# Exploring a minibinder's interface with a DNA repair protein

The starting design is a helical minibinder of 63 residues, resting its second and third helices against methylated-DNA--protein-cysteine methyltransferase from Alteromonadaceae. All structures and binding outcomes here are computed predictions, untested by experiment.

Target sequence: MIKSNDFVEYLDSKFGTLEVSADQVGITAIRFVDDQVKLPNKSVFTQQAVAQLDEYFAGKRTHFNLSLNPKGTDFQHQVWRQLVTIGYGKTCSYAAIAKAINNPKAVRAVGAANGRNPLTIVVPCHRVIGSNGKLTGYAWGTSIKAGLLELEKSVV

Starting binder: MKKMSEKEREELEKFIERIAEEYKKNGLSEEFSKLFQEFFEKFGKYGNWEVLGQLVSKMNALQ

Backbone model:
């Protein structure tokens, strides 16, 4: 369970509104929301993240340079940090991630951890696809997943 | 905030350079994956996301 934090900022994008959350250490959550239900409370961390996400959506940024502090189990952290190695405009299979973390039998568990990624886009869970090339799930819907991949393809 | 000695900081930087060079030459190779796991085994005690941030910054700079 992700703990709440003191800082929140919102960013509108062509895919929807993102809520960016941070604590005193760094960004703790990035997620799509329907409504801005929290009162914004900016920090250096949320300001940096919003600025870099703006650049990403404009097609002007391919890499993020942010302080991150997501909560999760050791296994979730292992998966999420591995996702960060998937380059802009590239994709990787769930099985390839499982192999890369030296746990090739854990494909379903990798999928579950991928789906619980608290830092959408910045930790690129949208870049993980099925071995047959299908967009088999994404926490925010396959339409947004397809849109993010298309955005990255148009720049590469 | 965990402290590193100057020697530990030098070791971290050298390891980051090894991983970033492998990534530049061969991408997400089996050797990269091995180095990536060893990196967190050795330096993760200083904060997984902090040391990952330093690594990724170097990887991006070498591209």
């Amino acid at each position: 369970m992700i703990k709440s934090n003191d800082f929140v900022e919102y960013l509108d994008s062509k895919f929807g509104t993102l809520e960016v959350s941070a604590d005193q250490v760094g960004i703790t959550a990035i997620r799509f929301v329907d409504d801005q239900v929290k009162l914004p409370n900016k920090s250096v961390f949320t300001q940096q993240a919003v600025a870099q996400l703006d650049e990403y959506f404009a097609g002007k940024r391919t890499h993020f340079n942010l302080s991150l502090n997501p909560k999760g189990t050791d296994f979730q952290h292992q998966v999420w940090r591995q996702l960060v190695t998937i380059g802009y405009g590239k994709t990787c299979s769930y099985a390839a991630i499982a192999k890369a973390i030296n746990n090739p039998k854990a494909v379903r568990a990798v999928g579950a951890a991928n789906g619980r990624n608290p830092l959408t886009i910045v930790v690129p869970c949208h870049r993980v696809i099925g071995s047959n090339g299908k967009l088999t799930g994404y926490a925010w819907g396959t339409s947004i997943k397809a849109g993010l991949l298309e955005l990255e393809k148009s720049v590469v | 905030m965990k402290k590193m000695s100057e020697k530990e900081r030098e070791e971290l930087e050298k390891f980051i350079e090894r991983i970033a060079e492998e990534y530049k030459k061969n991408g997400l190779s089996e050797e990269f994956s091995k180095l990536f796991q060893e990196f967190f085994e050795k330096f993760g005690k200083y904060g997984n996301w902090e040391v990952l941030g330093q690594l990724v910054s170097k990887m991006n700079a070498l591209q």

The binder's Phe32, Phe36, Phe40, Leu52 and Val56 cover a target helix bearing Arg81, Gln82, Val84 and Thr85. Nearby, binder Trp49 nestles among target Leu68, Pro70, His77, Trp80, Arg81 and Val123. Each mutant carries one or more swaps in the binder and is compared with the template, the best design so far.

## 1. Phe36 and Trp49

What happens with lysine in place of Phe36 and histidine in place of Trp49? The mutant is predicted to bind far worse. Phe36 lies across target Arg81, Gln82 and Thr85, while Trp49 fills a largely nonpolar pocket and hydrogen-bonds to target His77. The mutant has no reliable placement, and either swap could be responsible.

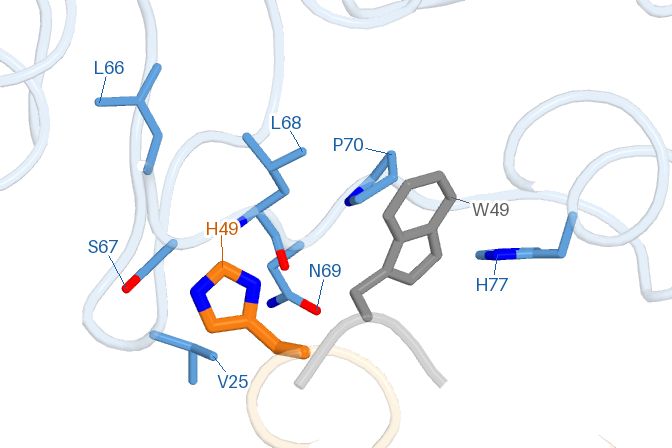
Histidine (orange) in place of Trp49 (gray), laid onto the template's pose, with target residues including Leu68, Pro70 and His77 in blue. In every panel, a dashed line is a polar contact in that particular model; the discussion ignores those that don't recur across predictions.

## 2. Phe40

How does tryptophan in place of Phe40 fare? It is predicted to be severely damaging. Phe40, on helix 2, rests against target Arg81, and the mutant cannot be positioned with confidence. The larger ring system may not fit there.

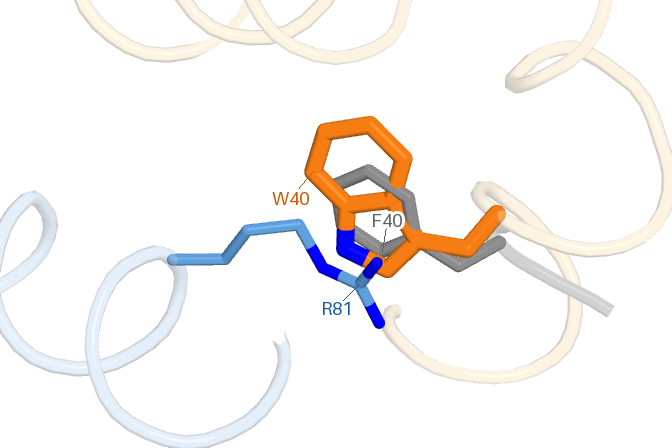
Tryptophan in place of Phe40, beside target Arg81.

## 3. Asn48

What does arginine in place of Asn48 do? The swap is predicted to be tolerated, and the template stays. On helix 3, a hydrogen bond to target Arg81 gives way to packing between two positive side chains, and binder Asn60 loses its hydrogen bond to target His63. The added packing may offset these costs.

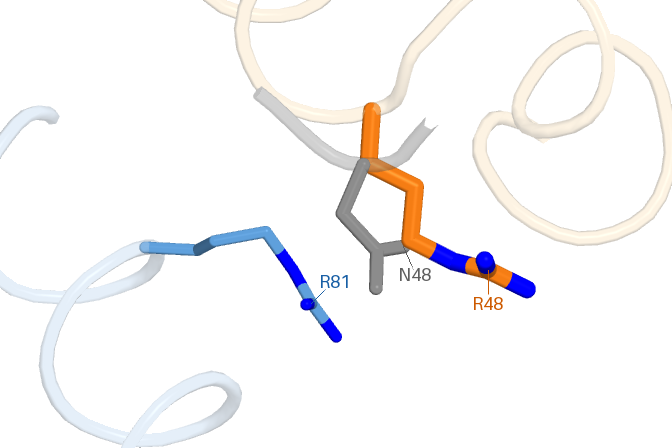
Arginine in place of Asn48, beside target Arg81.

## 4. Trp49

What follows from lysine in place of Trp49? Binding is predicted to be far worse. The tryptophan sits against target residues including Leu68, Pro70 and Trp80, and no dependable pose emerges without it. A flexible, charged chain is probably a poor substitute for a broad ring in this pocket.

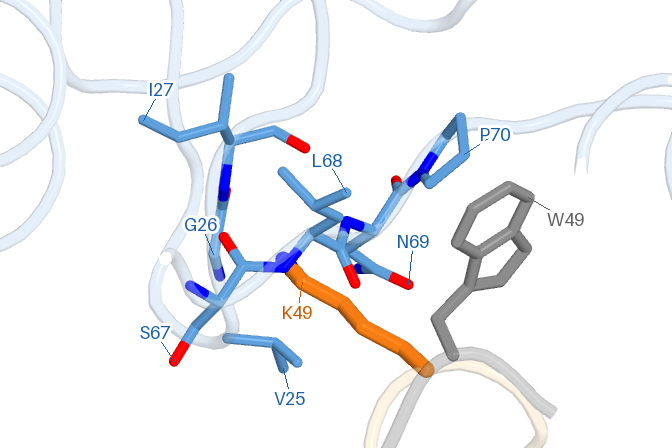
Lysine in place of Trp49, laid onto the template's pose, near target Leu68, Asn69 and Pro70.

## 5. Phe36

How does helix 2 take serine in place of Phe36? The swap is predicted to be highly damaging. The mutant's position is uncertain, but a small hydroxyl side chain is unlikely to cover target Arg81, Gln82 and Thr85 as the ring does.

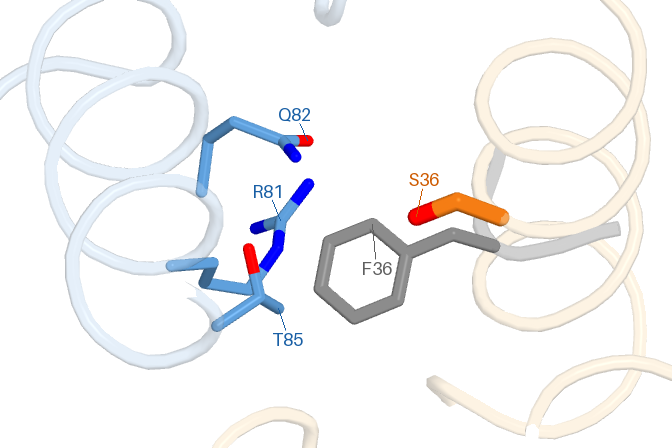
Serine in place of Phe36, with target Arg81, Gln82 and Thr85.

## 6. Leu52

What about alanine in place of Leu52? This mutant is predicted to bind much worse. Leu52 reaches from helix 3 to target Arg81 and Val84. No convincing complex forms with alanine, perhaps because its methyl group leaves a gap in the middle of the interface.

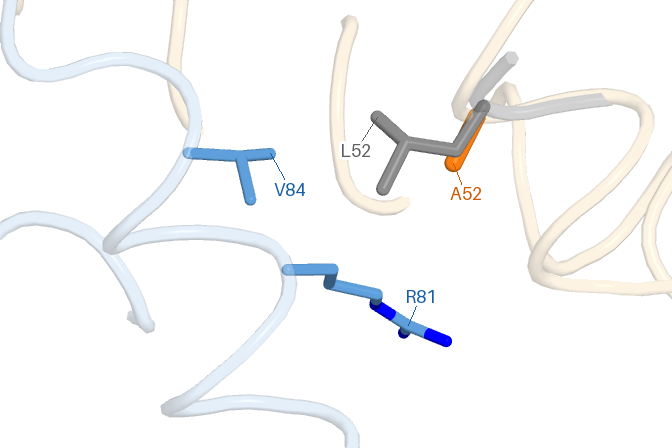
Alanine in place of Leu52, with target Arg81 and Val84.

## 7. Leu28 and Trp49

What comes of histidine in place of Leu28 with phenylalanine in place of Trp49? Together they are predicted to be very damaging. Leu28, in a loop, normally touches target Thr85, but the mutant's contacts cannot be trusted. Phenylalanine is smaller than tryptophan and cannot hydrogen-bond to target His77, a plausible cause, although neither swap is tested alone.

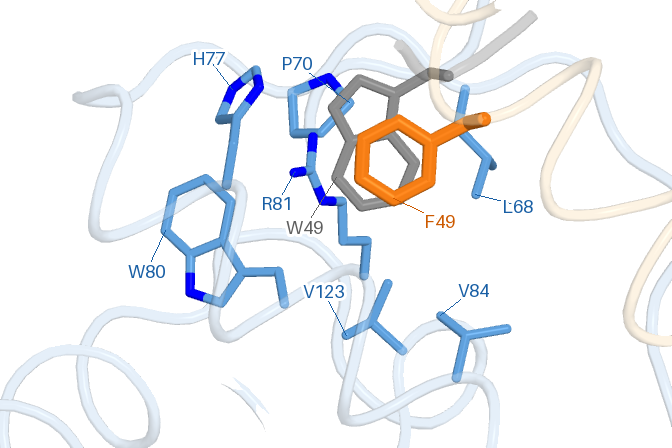
Phenylalanine in place of Trp49, among target Leu68, Pro70, His77, Trp80 and Val123.

## 8. Glu30 and Asn48

How do methionine in place of Glu30 and leucine in place of Asn48 perform? The pair is predicted to bind worse. On helix 2, Glu30 only grazes target Lys99, and methionine finds no lasting partner. Leu48 trades a hydrogen bond to target Arg81 for packing, while binder Trp49 loses contact with that arginine. Since Arg48 also gives up the hydrogen bond and is tolerated, that loss alone seems an insufficient explanation.

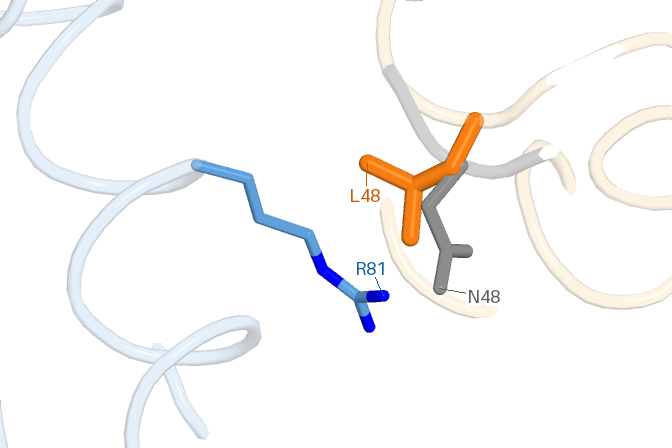
Leucine in place of Asn48, beside target Arg81.

## 9. Asn60

What is the effect of tyrosine in place of Asn60? It is predicted to be advantageous, and this mutant becomes the template. Near the end of helix 3, Asn60 touches and hydrogen-bonds to target His63. Tyrosine keeps the packing but bonds instead to the backbone of target Val84. Its length probably lets it lean on the target's loop while reaching the central helix.

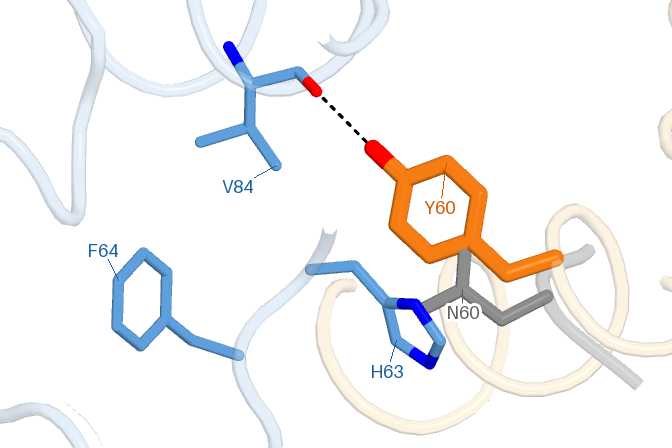
Tyrosine in place of Asn60, with target His63, Phe64 and Val84.

## 10. Phe32

Where does glutamine in place of Phe32 lead? The result is predicted to bind far worse. Phe32, on helix 2, presses against target Thr85, and the mutant finds no clear pose. A flexible polar amide presumably cannot replace the ring's nonpolar face.

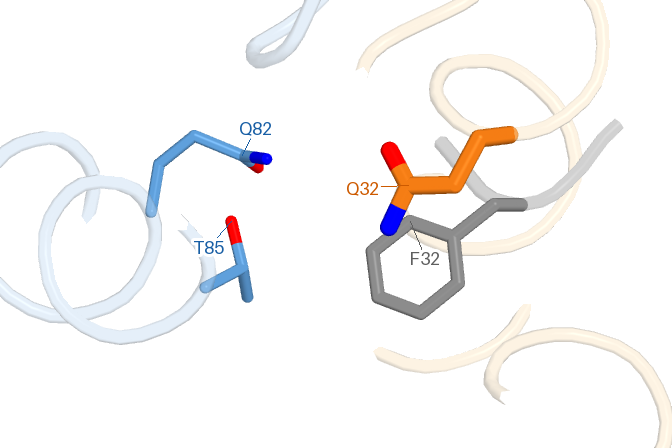
Glutamine in place of Phe32, with target Gln82 and Thr85.

## 11. Gln37

How does arginine in place of Gln37 compare? It is predicted to bind better and joins Tyr60 in the template. Gln37, on helix 2, hydrogen-bonds to the backbone of target Ala100 and Ile101 in the starting design, but by now only brushes them and target Gln78. Arginine bonds to the Ala100 backbone and lies along target Ile101 and Asn102. Its long chain, tipped with hydrogen-bond donors, seems suited to the end of this target helix.

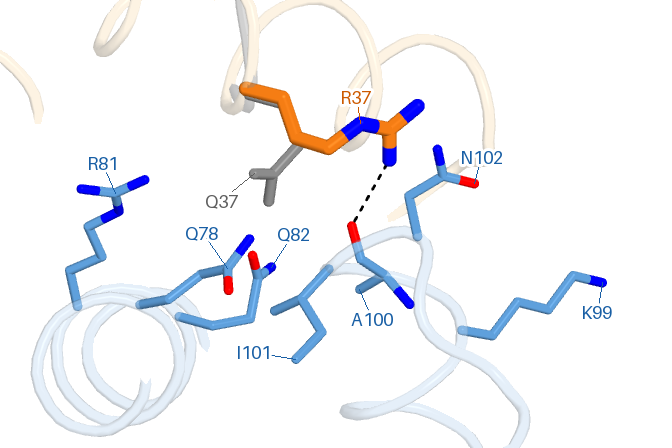
Arginine in place of Gln37, with target residues including Ala100, Ile101 and Asn102.

## 12. Phe40 and Asn48

What happens with aspartate in place of both Phe40 and Asn48? The combination is predicted to be severely damaging. Ring packing and a hydrogen bond at target Arg81 give way to salt bridges from both aspartates, with Asp48 also packing there. Binder Tyr60 even gains a bond to the backbone of target Tyr88. The charge pairs may not repay the cost of losing the ring and stripping water from the carboxylates.

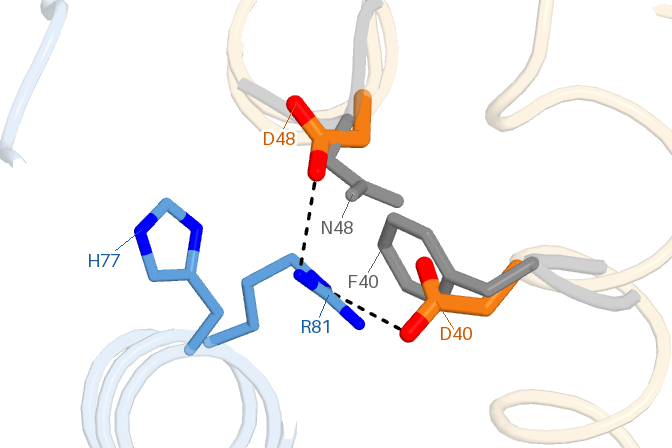
Aspartates in place of Phe40 and Asn48, with target His77 and Arg81.

## 13. Arg18 and Phe36

What do lysine in place of Arg18 and leucine in place of Phe36 bring? This mutant is predicted to bind worse. Position 18, on helix 1, has no stable target contact in either form. Leu36 loses the ring's contact with target Arg81 and only skims Gln82 and Thr85, making it the likelier cause, though it is not isolated.

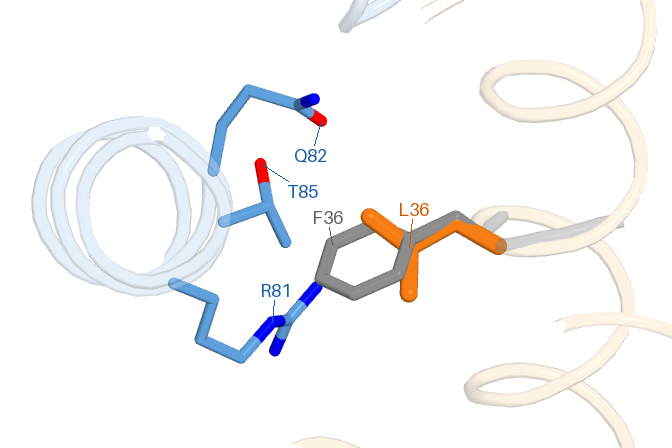
Leucine in place of Phe36, with target Arg81, Gln82 and Thr85.

## 14. Leu28

How does the loop respond to methionine in place of Leu28? Predicted binding is about the same, so the template is kept. Methionine retains the contact with target Thr85 and adds Ile86, while binder Tyr23 gains a hydrogen bond to the Thr85 backbone. These extra contacts bring no evident benefit.

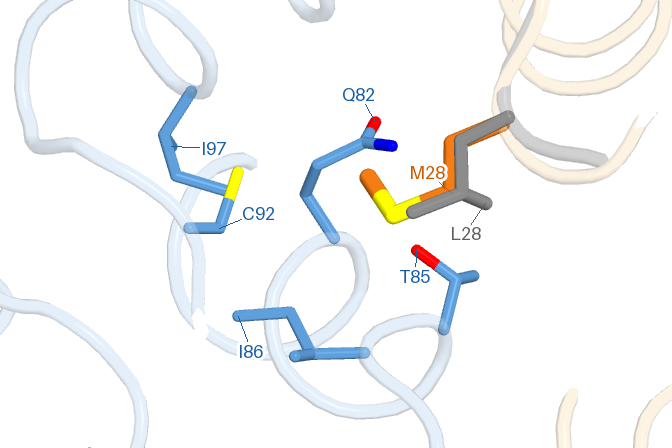
Methionine in place of Leu28, near target Gln82, Thr85 and Ile86.

## 15. Phe32

What results from tryptophan in place of Phe32? The swap is predicted to be highly damaging. Both rings rest on target Thr85, and binder Tyr60 gains a hydrogen bond to that residue's backbone. The contacts do not explain the drop, though the extra bulk might strain the fit.

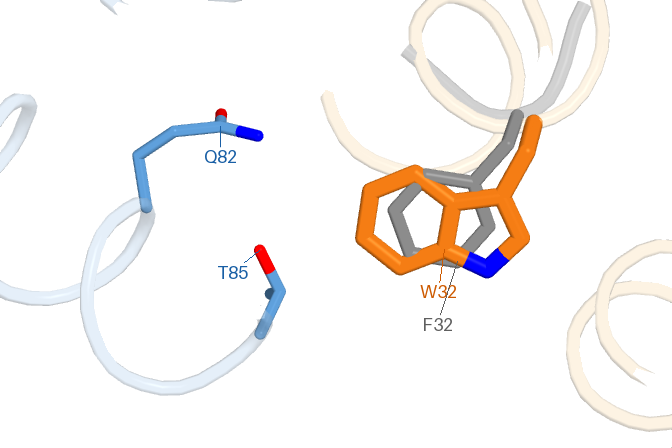
Tryptophan in place of Phe32, with target Gln82 and Thr85.

## 16. Leu28

And alanine in place of Leu28? It is predicted to be tolerated, but is not carried forward. Position 28 loses its hold on target Thr85, while binder Tyr23 again bonds to the Thr85 backbone. Either leucine's packing matters little or the new bond compensates.

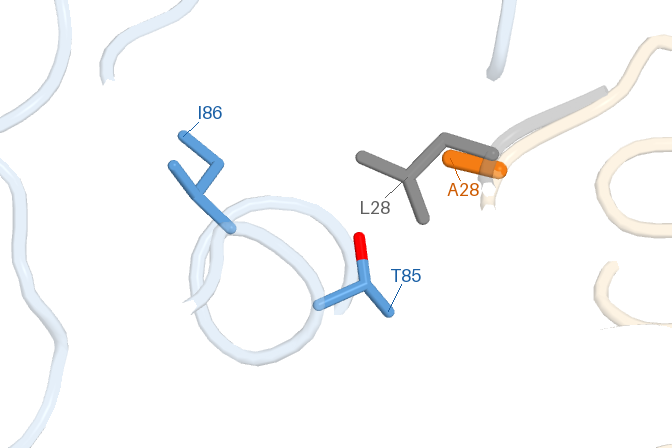
Alanine in place of Leu28, with target Thr85 and Ile86.

## 17. Leu28 and Ser33

How do arginine in place of Leu28 and asparagine in place of Ser33 fare? They are predicted to be advantageous, and both enter the template. Arg28 keeps leucine's packing against target Thr85, extends it to Ile86, and hydrogen-bonds to Gln82 and Thr85. On helix 2, Asn33 touches target Ala100 as serine does. Binder Tyr23 bonds to the Thr85 backbone and binder Met59 settles against Thr85, while Trp49 parts from target Arg81. Arginine's hydrogen bonds may explain the gain, but the two swaps are not separated.

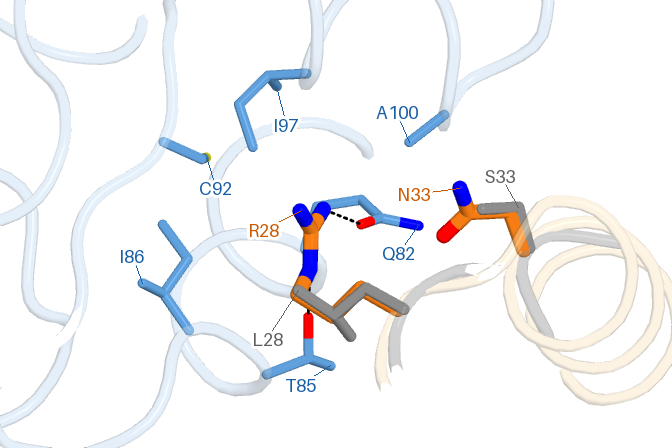
Arginine in place of Leu28 and asparagine in place of Ser33, near target Gln82, Thr85, Ile86 and Ala100.

## What this target wants

The best design carries Arg28, Asn33, Arg37 and Tyr60, and is predicted to bind far better than the start, with a confidently modelled interface.

Final binder: MKKMSEKEREELEKFIERIAEEYKKNGRSEEFNKLFREFFEKFGKYGNWEVLGQLVSKMYALQ

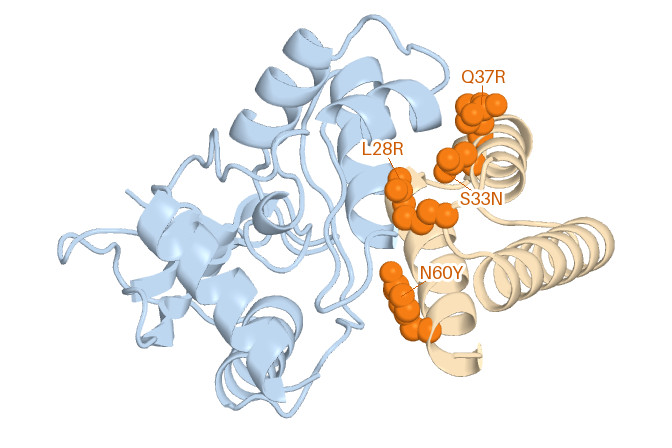
The final complex, with the target pale blue, the binder pale orange and the side chains that differ from the start as orange spheres.

The predictions favor a nonpolar core over target Arg81, Val84 and Thr85, built from binder phenylalanines at 32, 36 and 40 and leucine at 52, with Trp49 in the pocket beside target His77. Fit appears to matter as much as chemistry. The models disfavor enlarging 32 or 40 to tryptophan, shrinking 52, or putting polar chains at 32, 36 or 49. They also disfavor paired aspartates at 40 and 48, despite the salt bridges.

The predicted gains lie around this core, where long side chains both pack and hydrogen-bond: tyrosine at 60 reaching the backbone of target Val84, arginine at 37 reaching that of target Ala100, and arginine at 28, tested with Asn33, engaging target Gln82 and Thr85.